# Side-chain edits at a nanobody interface with Sigma-70 region 2

A single cysteine sat among the aromatic, aliphatic and polar side chains of the helical site examined here. The target was Sigma-70 region 2 from Christensenella, and the binder was a 120-residue nanobody.

Target sequence: MDRGVYVNETKQQDKSKFFTQLCEPVIGSLYAYIRKNSNPSFLCNDIYQTTLMLAYENINSLRDEKKFKSWIFTIGRREIVRFNKRYKKEFFIDDVFPERSENLIPRDADIRSLEEQILLEEEKEKVARWLSRLSAADKQFLKYYYYDERTYAEISDIMHIKQGTLRVMHHRILKRLEKIAKGDEYGK

Starting nanobody: QVQLVESGGGLVQAGGSLRLSCAASGSVSSIFRAGWYRQAPGKQREVVATSDYFGSTNYADSVKGRFTISRDNDKNTVDLQMNNLKPEDTADYYCRARIVTSSGSLYDYWGQGTQVTVSS

Modelled complex:
């Protein structure tokens, strides 16, 4: 097997070097983005470190180096939401309503795992089968949101769909993909 | 403002050991990359060892197997354990670090250096 060509220590060194090279141009802006969106602000370092660890653990799934920035920011955005939401369970009410226009629809762990699979290159053919069951508009939204890193406001301008409608559409798409992925699990 | 301060240099007999330490202080959020460099009298500065955030290391061939770079992200330190020292290792040793600052900027910093002398 070709796996016998690499020893585990060598593979870890190559992985770390590859990740470092891709991460270096974006690491400062990633930290700044996480700091700006951590609420409360003391979560920033935990979110930052967790984002880097998750990205590192999954970097071998990235086939196109050009997508690294969008890919790691998607992980960062997901972890921001996860950490802020967990903290808010203890202090909620006033922080829930005024500022989270892009995250009004809750995301559970199954949805977050699905979003990770959408972005991983090694899942590309599986995701393509899932996407083939969606409308062209739904596929275009997923491309703008996950691959092009567009905000709802930007997508609203591009697709001529109000942001509120996009949020509902986004939730519906993810729930449909979840059902498709579950149905596909053993019928590959 | 960020500063790198080296310590641990000195005089040691051939075959002995020293541990160099580099501490980053000031507005530091993380040390992204770090390394130890050295410059012997009359020679160009050379890389000795480097470490990235996730533990990839590189060593100059002349020190491989004898020197170990390590880091402590909680203390913002980067250490160089030097074993089986040889007279050829005599040099000024410099820490270099690429640091994410508290504002999210990424900059290179150099320490002032620490002298290592290995006597035969």
């Amino acid at each position: 097997m070709d796996r016998g060509v690499y020893v585990n220590e060598t593979k870890q060194q190559d992985k770390s070097k590859f990740f470092t090279q891709l991460c270096e141009p974006v690491i400062g802006s990633l930290y700044a983005y996480i700091r700006k969106n951590s609420n409360p602000s003391f979560l920033c370092n935990d979110i930052y470190q967790t984002t880097l660890m998750l990205a590192y653990e999954n970097i071998n799934s990235l086939r196109d180096e050009k997508k690294f920035k969008s890919w790691i920011f998607t992980i960062g955005r997901r972890e921001i939401v996860r950490f802020n939401k967990r903290y808010k369970k203890e202090f909620f009410i006033d922080d829930v309503f005024p500022e989270r226009s892009e995250n009004l629809i809750p995301r559970d762990a199954d949805i977050r795992s699905l979003e990770e699979q959408i972005l991983l290159e090694e899942e590309k053919e599986k995701v393509a089968r899932w996407l083939s069951r969606l409308s062209a508009a739904d596929k275009q939204f997923l491309k703008y949101y996950y691959y092009d890193e567009r905000t709802y406001a930007e997508i609203s301008d591009i697709m001529h769909i109000k942001q509120g409608t996009l949020r509902v559409m986004h939730h519906r798409i993810l729930k449909r993909l979840e059902k498709i992925a579950k149905g596909d699990e053993y019928g590959k | 403002q960020v500063q790198l301060v080296e310590s641990g240099g000195g005089l040691v007999q051939a075959g002995g050991s020293l541990r160099l330490s580099c501490a980053a202080s000031g507005s530091v959020s993380s040390i992204f990359r770090a390394g130890w460099y050295r410059q012997a009298p009359g020679k160009q500065r050379e890389v000795v060892a480097t470490s990235d955030y996730f533990g990839s290391t590189n060593y100059a061939d002349s020190v491989k197997g004898r020197f170990t770079i390590s880091r402590d992200n909680d203390k913002n330190t980067v250490d160089l354990q030097m074993n089986n020292l040889k007279p050829e290792d005599t040099a000024d040793y410099y820490c270099r670090a690429r640091i994410v600052t508290s504002s999210g900027s990424l900059y290179d910093y150099w320490g002032q250096g620490t002298q290592v002398t290995v006597s035969s």

All structures and effects on binding were computational predictions, and none was measured. A script chose the edits, applying each set to the best design so far. Residues were numbered sequentially along each chain, without an antibody numbering scheme. The starting nanobody could not be placed reliably on the target.

## 1. p.Phe32Leu

The CDR1 edit p.Phe32Leu left the predicted hold on the target looser than that of the starting design. An aromatic ring became a smaller, branched side chain, but neither design had a dependable pose, so contacts could not explain the loss.

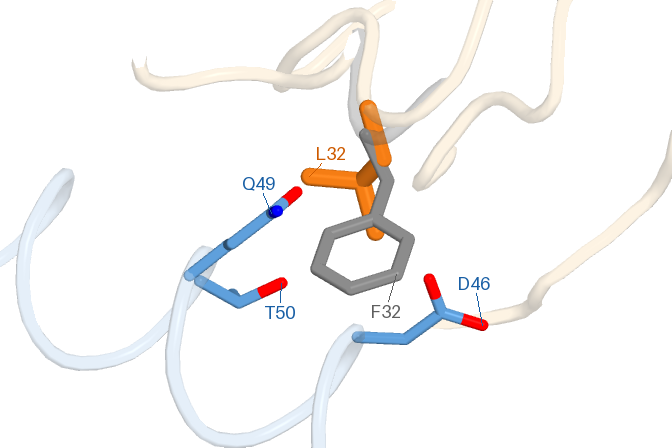
The p.Phe32Leu edit, with the old side chain (gray) overlaid on the pose of the new (orange), and target Asp46, Gln49 and Thr50 in blue. Here and below, any dashes link polar atoms that lie close in one sampled model; the text counts only contacts that most of the models share.

## 2. p.Phe32Tyr + p.Arg33Asp

The pair p.Phe32Tyr + p.Arg33Asp was a predicted loss for binding. It added a hydroxyl to the CDR1 ring and reversed the neighbouring charge. The binder's placement stayed uncertain, and neither edit could be blamed individually.

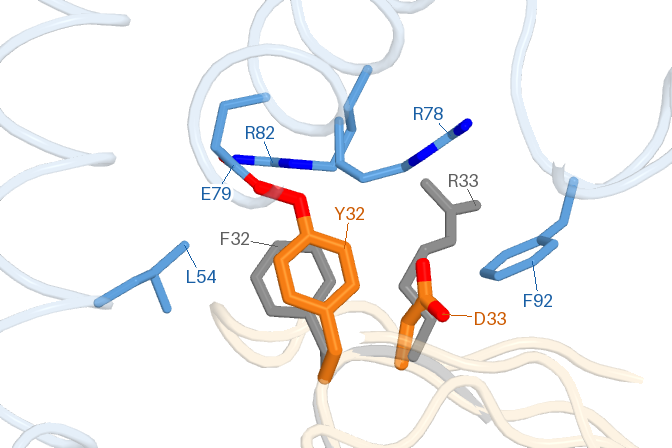
Overlay for p.Phe32Tyr + p.Arg33Asp in the mutant's pose, with target Leu54, Arg78, Glu79, Arg82 and Phe92.

## 3. p.Ser103Asp

In CDR3, p.Ser103Asp was expected to leave binding about as it was. The mutant could be placed on the target, but its new carboxylate only grazed target Ala32 and Arg35, forming no salt bridge. The starting design was retained.

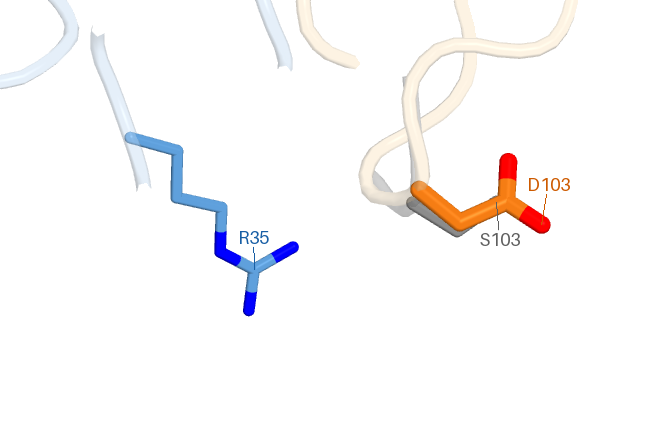
The p.Ser103Asp edit with target Arg35.

## 4. p.Val100Ile

Engineered into the starting design, p.Val100Ile loosened modelled binding. This CDR3 side chain grew by one carbon, but without a trustworthy pose before or after, the cause remained unknown.

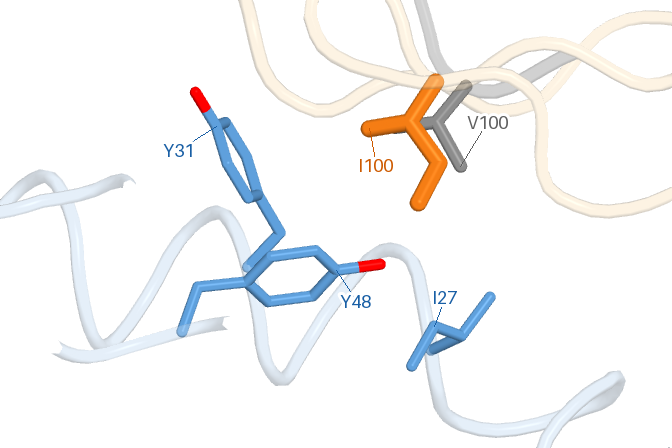
The p.Val100Ile edit with target Ile27, Tyr31 and Tyr48.

## 5. p.Thr57Tyr

The CDR2 edit p.Thr57Tyr left the predicted hold tighter and was carried forward. The previously unsettled binder now took a defined pose, in which Tyr57 made a backbone hydrogen bond with target Gln13 and packed against it. A broad ring plausibly offered the glutamine more surface than the short threonine could.

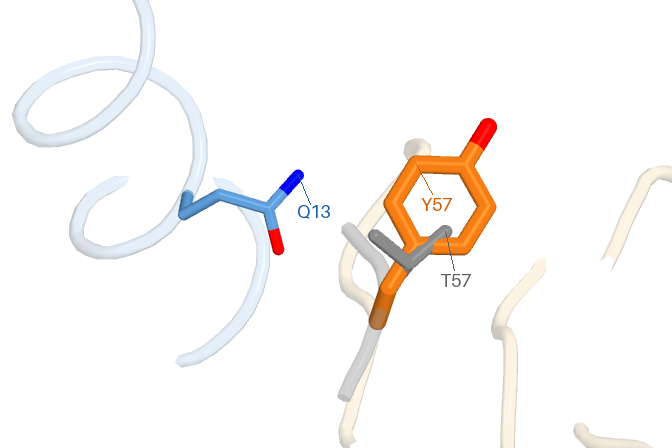
The p.Thr57Tyr edit with target Gln13.

## 6. p.Ser56Arg

The adjacent edit p.Ser56Arg was a large predicted loss for binding. Serine had nestled against target Ser16 and Lys17, whereas the arginine mutant had no reliable placement. A long, positive side chain probably crowded this spot and may have been repelled by the lysine.

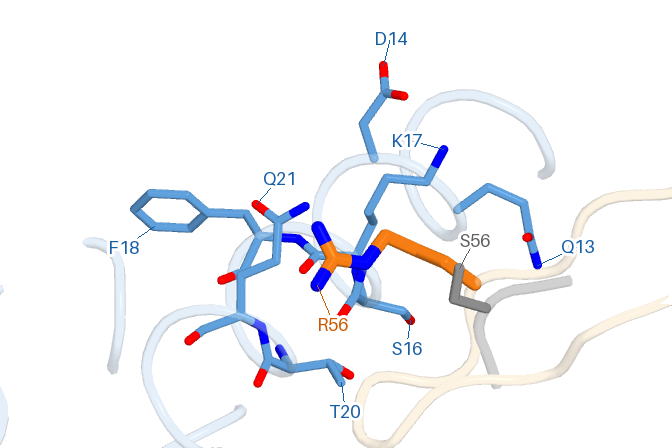
The p.Ser56Arg mutant laid onto the earlier pose, with target residues including Gln13, Ser16, Lys17 and Thr20.

## 7. p.Phe54Lys + p.Tyr57Trp

Together, the CDR2 edits p.Phe54Lys + p.Tyr57Trp were expected to weaken binding greatly. Phe54 had rested against target Phe19, Leu52 and Tyr56, with a backbone hydrogen bond to target Ser16, while Tyr57 had engaged target Gln13. The mutant lost its defined pose. Placing a charge in that hydrophobic patch was a likely cause, although the tryptophan's effect could not be separated.

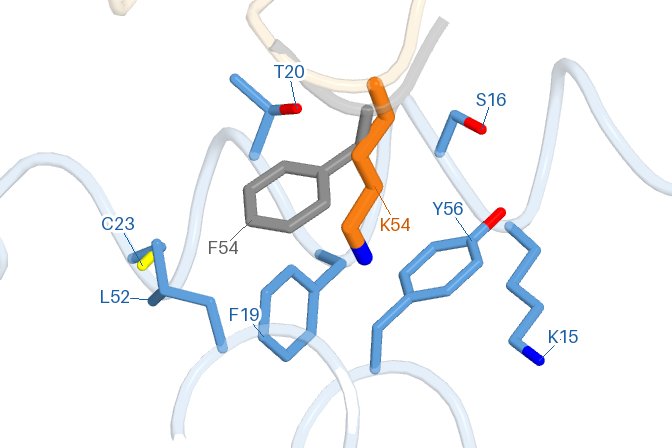
The p.Phe54Lys edit laid onto the earlier pose, with target residues including Ser16, Phe19, Leu52 and Tyr56.

## 8. p.Ser102Trp

Engineered into the best design so far, p.Ser102Trp tightened predicted binding greatly and was kept alongside Tyr57. This CDR3 position retained its backbone hydrogen bond with target Arg35 and gained packing against target Arg150. An indole suits the flat, positive end of arginine, which may have outweighed the loss of a hydrogen bond between binder Ser29 and target Tyr31.

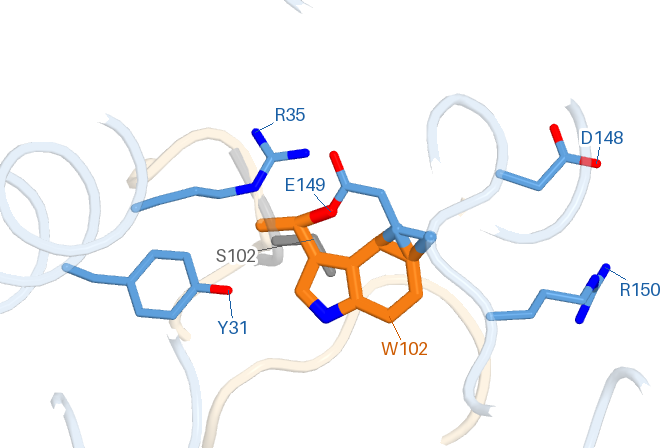
Overlay for p.Ser102Trp in the mutant's pose, with target residues including Tyr31, Arg35 and Arg150.

## 9. p.Phe32Leu

With Tyr57 and Trp102 in place, p.Phe32Leu left the computed hold far looser. The CDR1 phenylalanine had spanned target Thr20, Cys23, Glu24 and Ile27, along one face of a helix. With leucine the complex became indeterminate, suggesting that the smaller, nonplanar side chain could not cover that face.

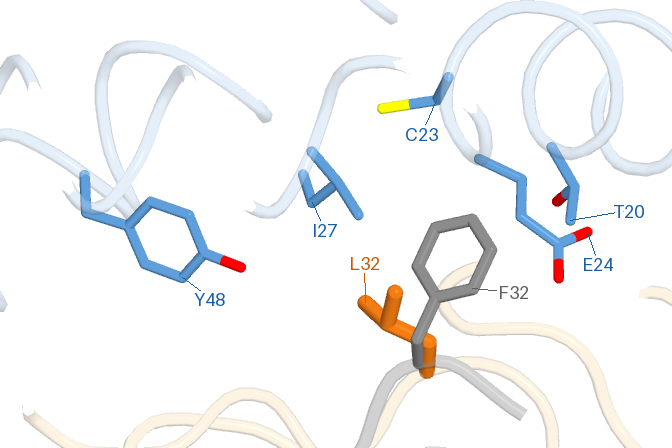
The p.Phe32Leu mutant laid onto the earlier pose, with target Thr20, Cys23, Glu24, Ile27 and Tyr48.

## 10. p.Phe54Ile + p.Tyr57Ser

The pair p.Phe54Ile + p.Tyr57Ser was a severe loss for modelled binding. Phe54 had contacted target Ser16, Phe19, Thr20, Cys23, Leu52 and Tyr56, and Tyr57 had lain against target Gln13. No credible pose survived the removal of both CDR2 rings. Isoleucine kept position 54 hydrophobic, so ring shape may have mattered there, but the serine could equally have been responsible.

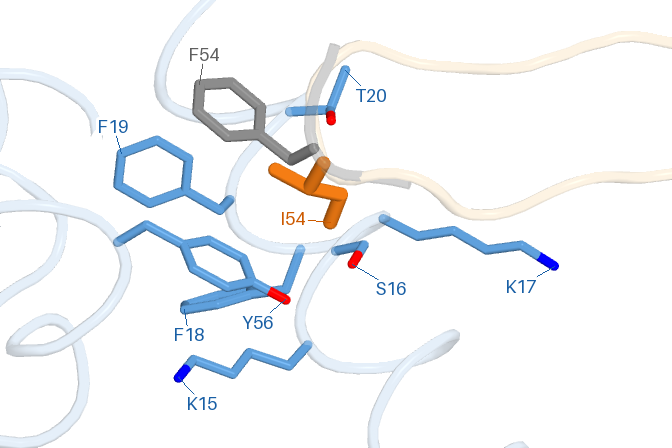
The p.Phe54Ile edit laid onto the earlier pose, with target residues including Ser16, Phe19, Thr20 and Tyr56.

## 11. p.Asp52Tyr

In CDR2, p.Asp52Tyr was expected to weaken binding sharply. Aspartate had hydrogen-bonded to target Thr20 and sat close against it, while the tyrosine mutant could not be positioned with confidence. The bulky ring presumably did not fit where a short carboxylate had met the threonine.

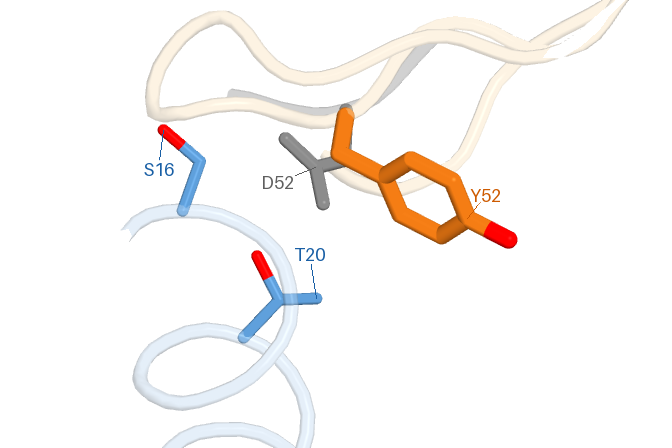
The p.Asp52Tyr mutant laid onto the earlier pose, with target Ser16 and Thr20.

## 12. p.Tyr57Ile

The edit p.Tyr57Ile left the predicted hold looser than in the best design so far. Isoleucine kept the backbone hydrogen bond with target Gln13 but no longer packed against it. The pose shifted, and binder Ser56 lost its packing with target Ser16 and Lys17. The tyrosine ring therefore seemed to help seat this stretch of CDR2.

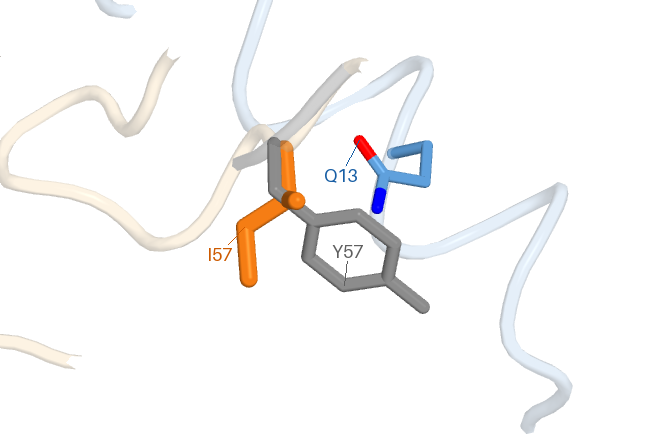
Overlay for p.Tyr57Ile in the mutant's pose, with target Gln13.

## 13. p.Gly104Asp

The CDR3 edit p.Gly104Asp was a large predicted loss for binding. Glycine had only brushed target Gly28, Ser29, Tyr31 and Ala32, yet aspartate left the binder without a settled position. There may have been no room for a charged side chain, or the loop may have needed glycine's backbone flexibility.

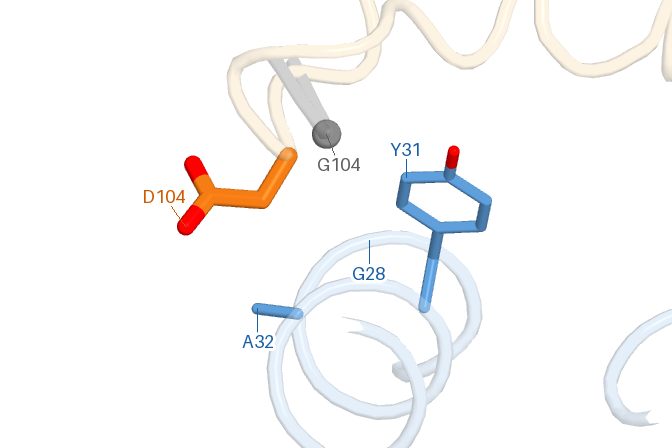
The p.Gly104Asp edit with target Gly28, Tyr31 and Ala32.

## 14. p.Ser29Ala + p.Ser56Ala

Introduced into the best design so far, p.Ser29Ala + p.Ser56Ala tightened modelled binding, and both edits were kept. Like the serines before them, Ala29 in CDR1 lay against target Tyr31, and Ala56 in CDR2 against target Ser16 and Lys17.

Target Ser16 gained a backbone hydrogen bond with binder Ala56 and a hydrogen bond with binder Asp52. Binder Phe54 lost its own bond to that serine, along with its packing on target Thr20 and Cys23. Methyl groups may have been easier to bury than hydroxyls, but neither edit was tested alone.

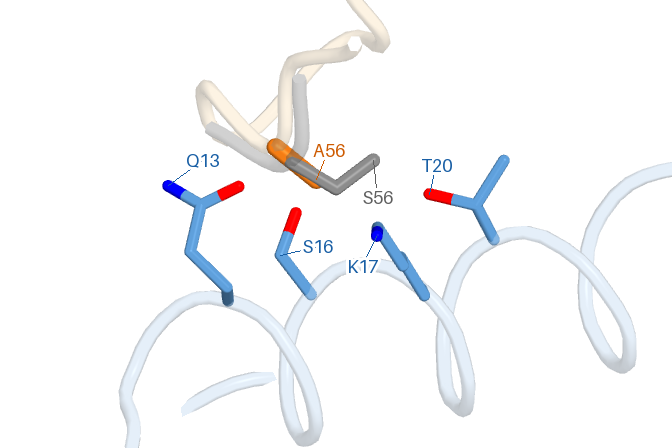
The p.Ser56Ala edit with target Gln13, Ser16, Lys17 and Thr20.

## 15. p.Phe32Leu

In the design carrying both new alanines, p.Phe32Leu was expected to weaken binding greatly. Phenylalanine had still covered target Thr20, Cys23, Glu24 and Ile27, and leucine again left the pose unresolved. Losses in three backgrounds suggested that hydrophobicity alone was insufficient here.

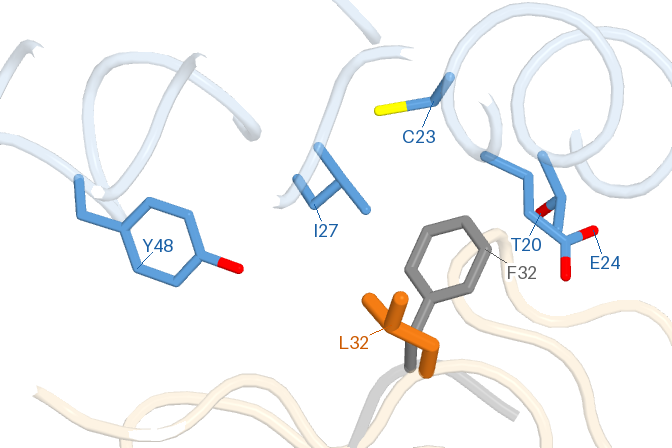
The p.Phe32Leu mutant superposed on the earlier pose, with target Thr20, Cys23, Glu24, Ile27 and Tyr48.

## 16. p.Ser103Asp

Applied to the best design so far, p.Ser103Asp left the predicted hold tighter and was retained. Serine had skimmed target Ala32 and Arg35, whereas aspartate skimmed only the alanine. Binder Phe54 regained its backbone hydrogen bond with target Ser16 and its packing on target Cys23, while binder Asp52 and Ala56 lost their bonds to that serine. The aspartate's own contacts did not explain the gain, and its neutral result in mutant 3 suggested a dependence on the intervening edits.

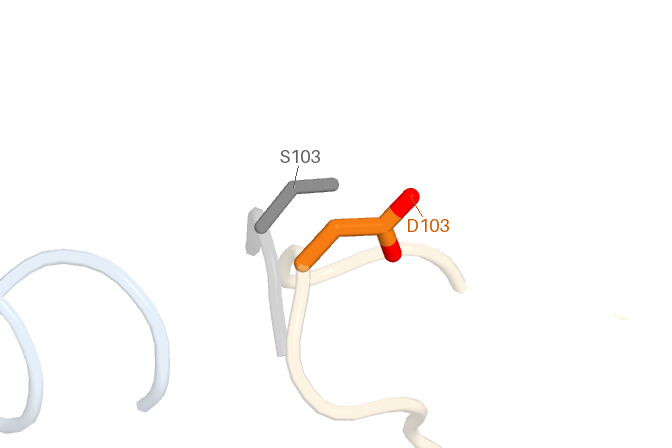
The p.Ser103Asp edit, with no target residue near enough to be drawn.

## The resulting design and what the target favored

Mutant 16 was the best design overall, carrying p.Ser29Ala + p.Ser56Ala + p.Thr57Tyr + p.Ser102Trp + p.Ser103Asp. It was predicted to bind far better than the starting nanobody, through a confidently modelled interface.

Final nanobody: QVQLVESGGGLVQAGGSLRLSCAASGSVASIFRAGWYRQAPGKQREVVATSDYFGAYNYADSVKGRFTISRDNDKNTVDLQMNNLKPEDTADYYCRARIVTWDGSLYDYWGQGTQVTVSS

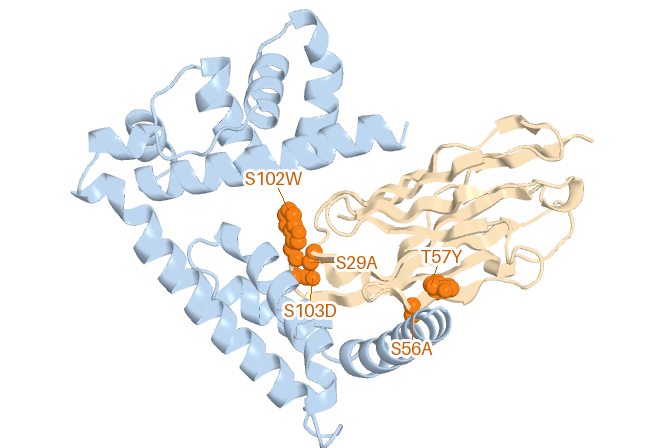
The final complex, with the target pale blue, the binder pale orange and side chains that differ from the start as orange spheres.

The predictions favored aromatic binder side chains spread across the target's helices. Phe32 covered the target surface around Cys23 and Ile27, Tyr57 lay against target Gln13, and Trp102 ended up against target Tyr31 and Arg35. Phe54 occupied the patch formed by target Phe19, Cys23, Leu52 and Tyr56, although it was never edited alone.

Between these rings, the predictions favored short binder residues: aspartate at 52 to hydrogen-bond with target Thr20, glycine at 104, and alanines at 29 and 56 as a pair. Aspartate at 103 helped only in the later background. Binder Arg33 and Arg98 formed salt bridges with target Glu24, but their contributions were not isolated.

The predictions argued against leucine at binder position 32, isoleucine at 57 or 100, and replacing Phe54 and Tyr57 together. They also strongly disfavored putting bulkier side chains into close-fitting positions, as with tyrosine at 52, arginine at 56 and aspartate at 104.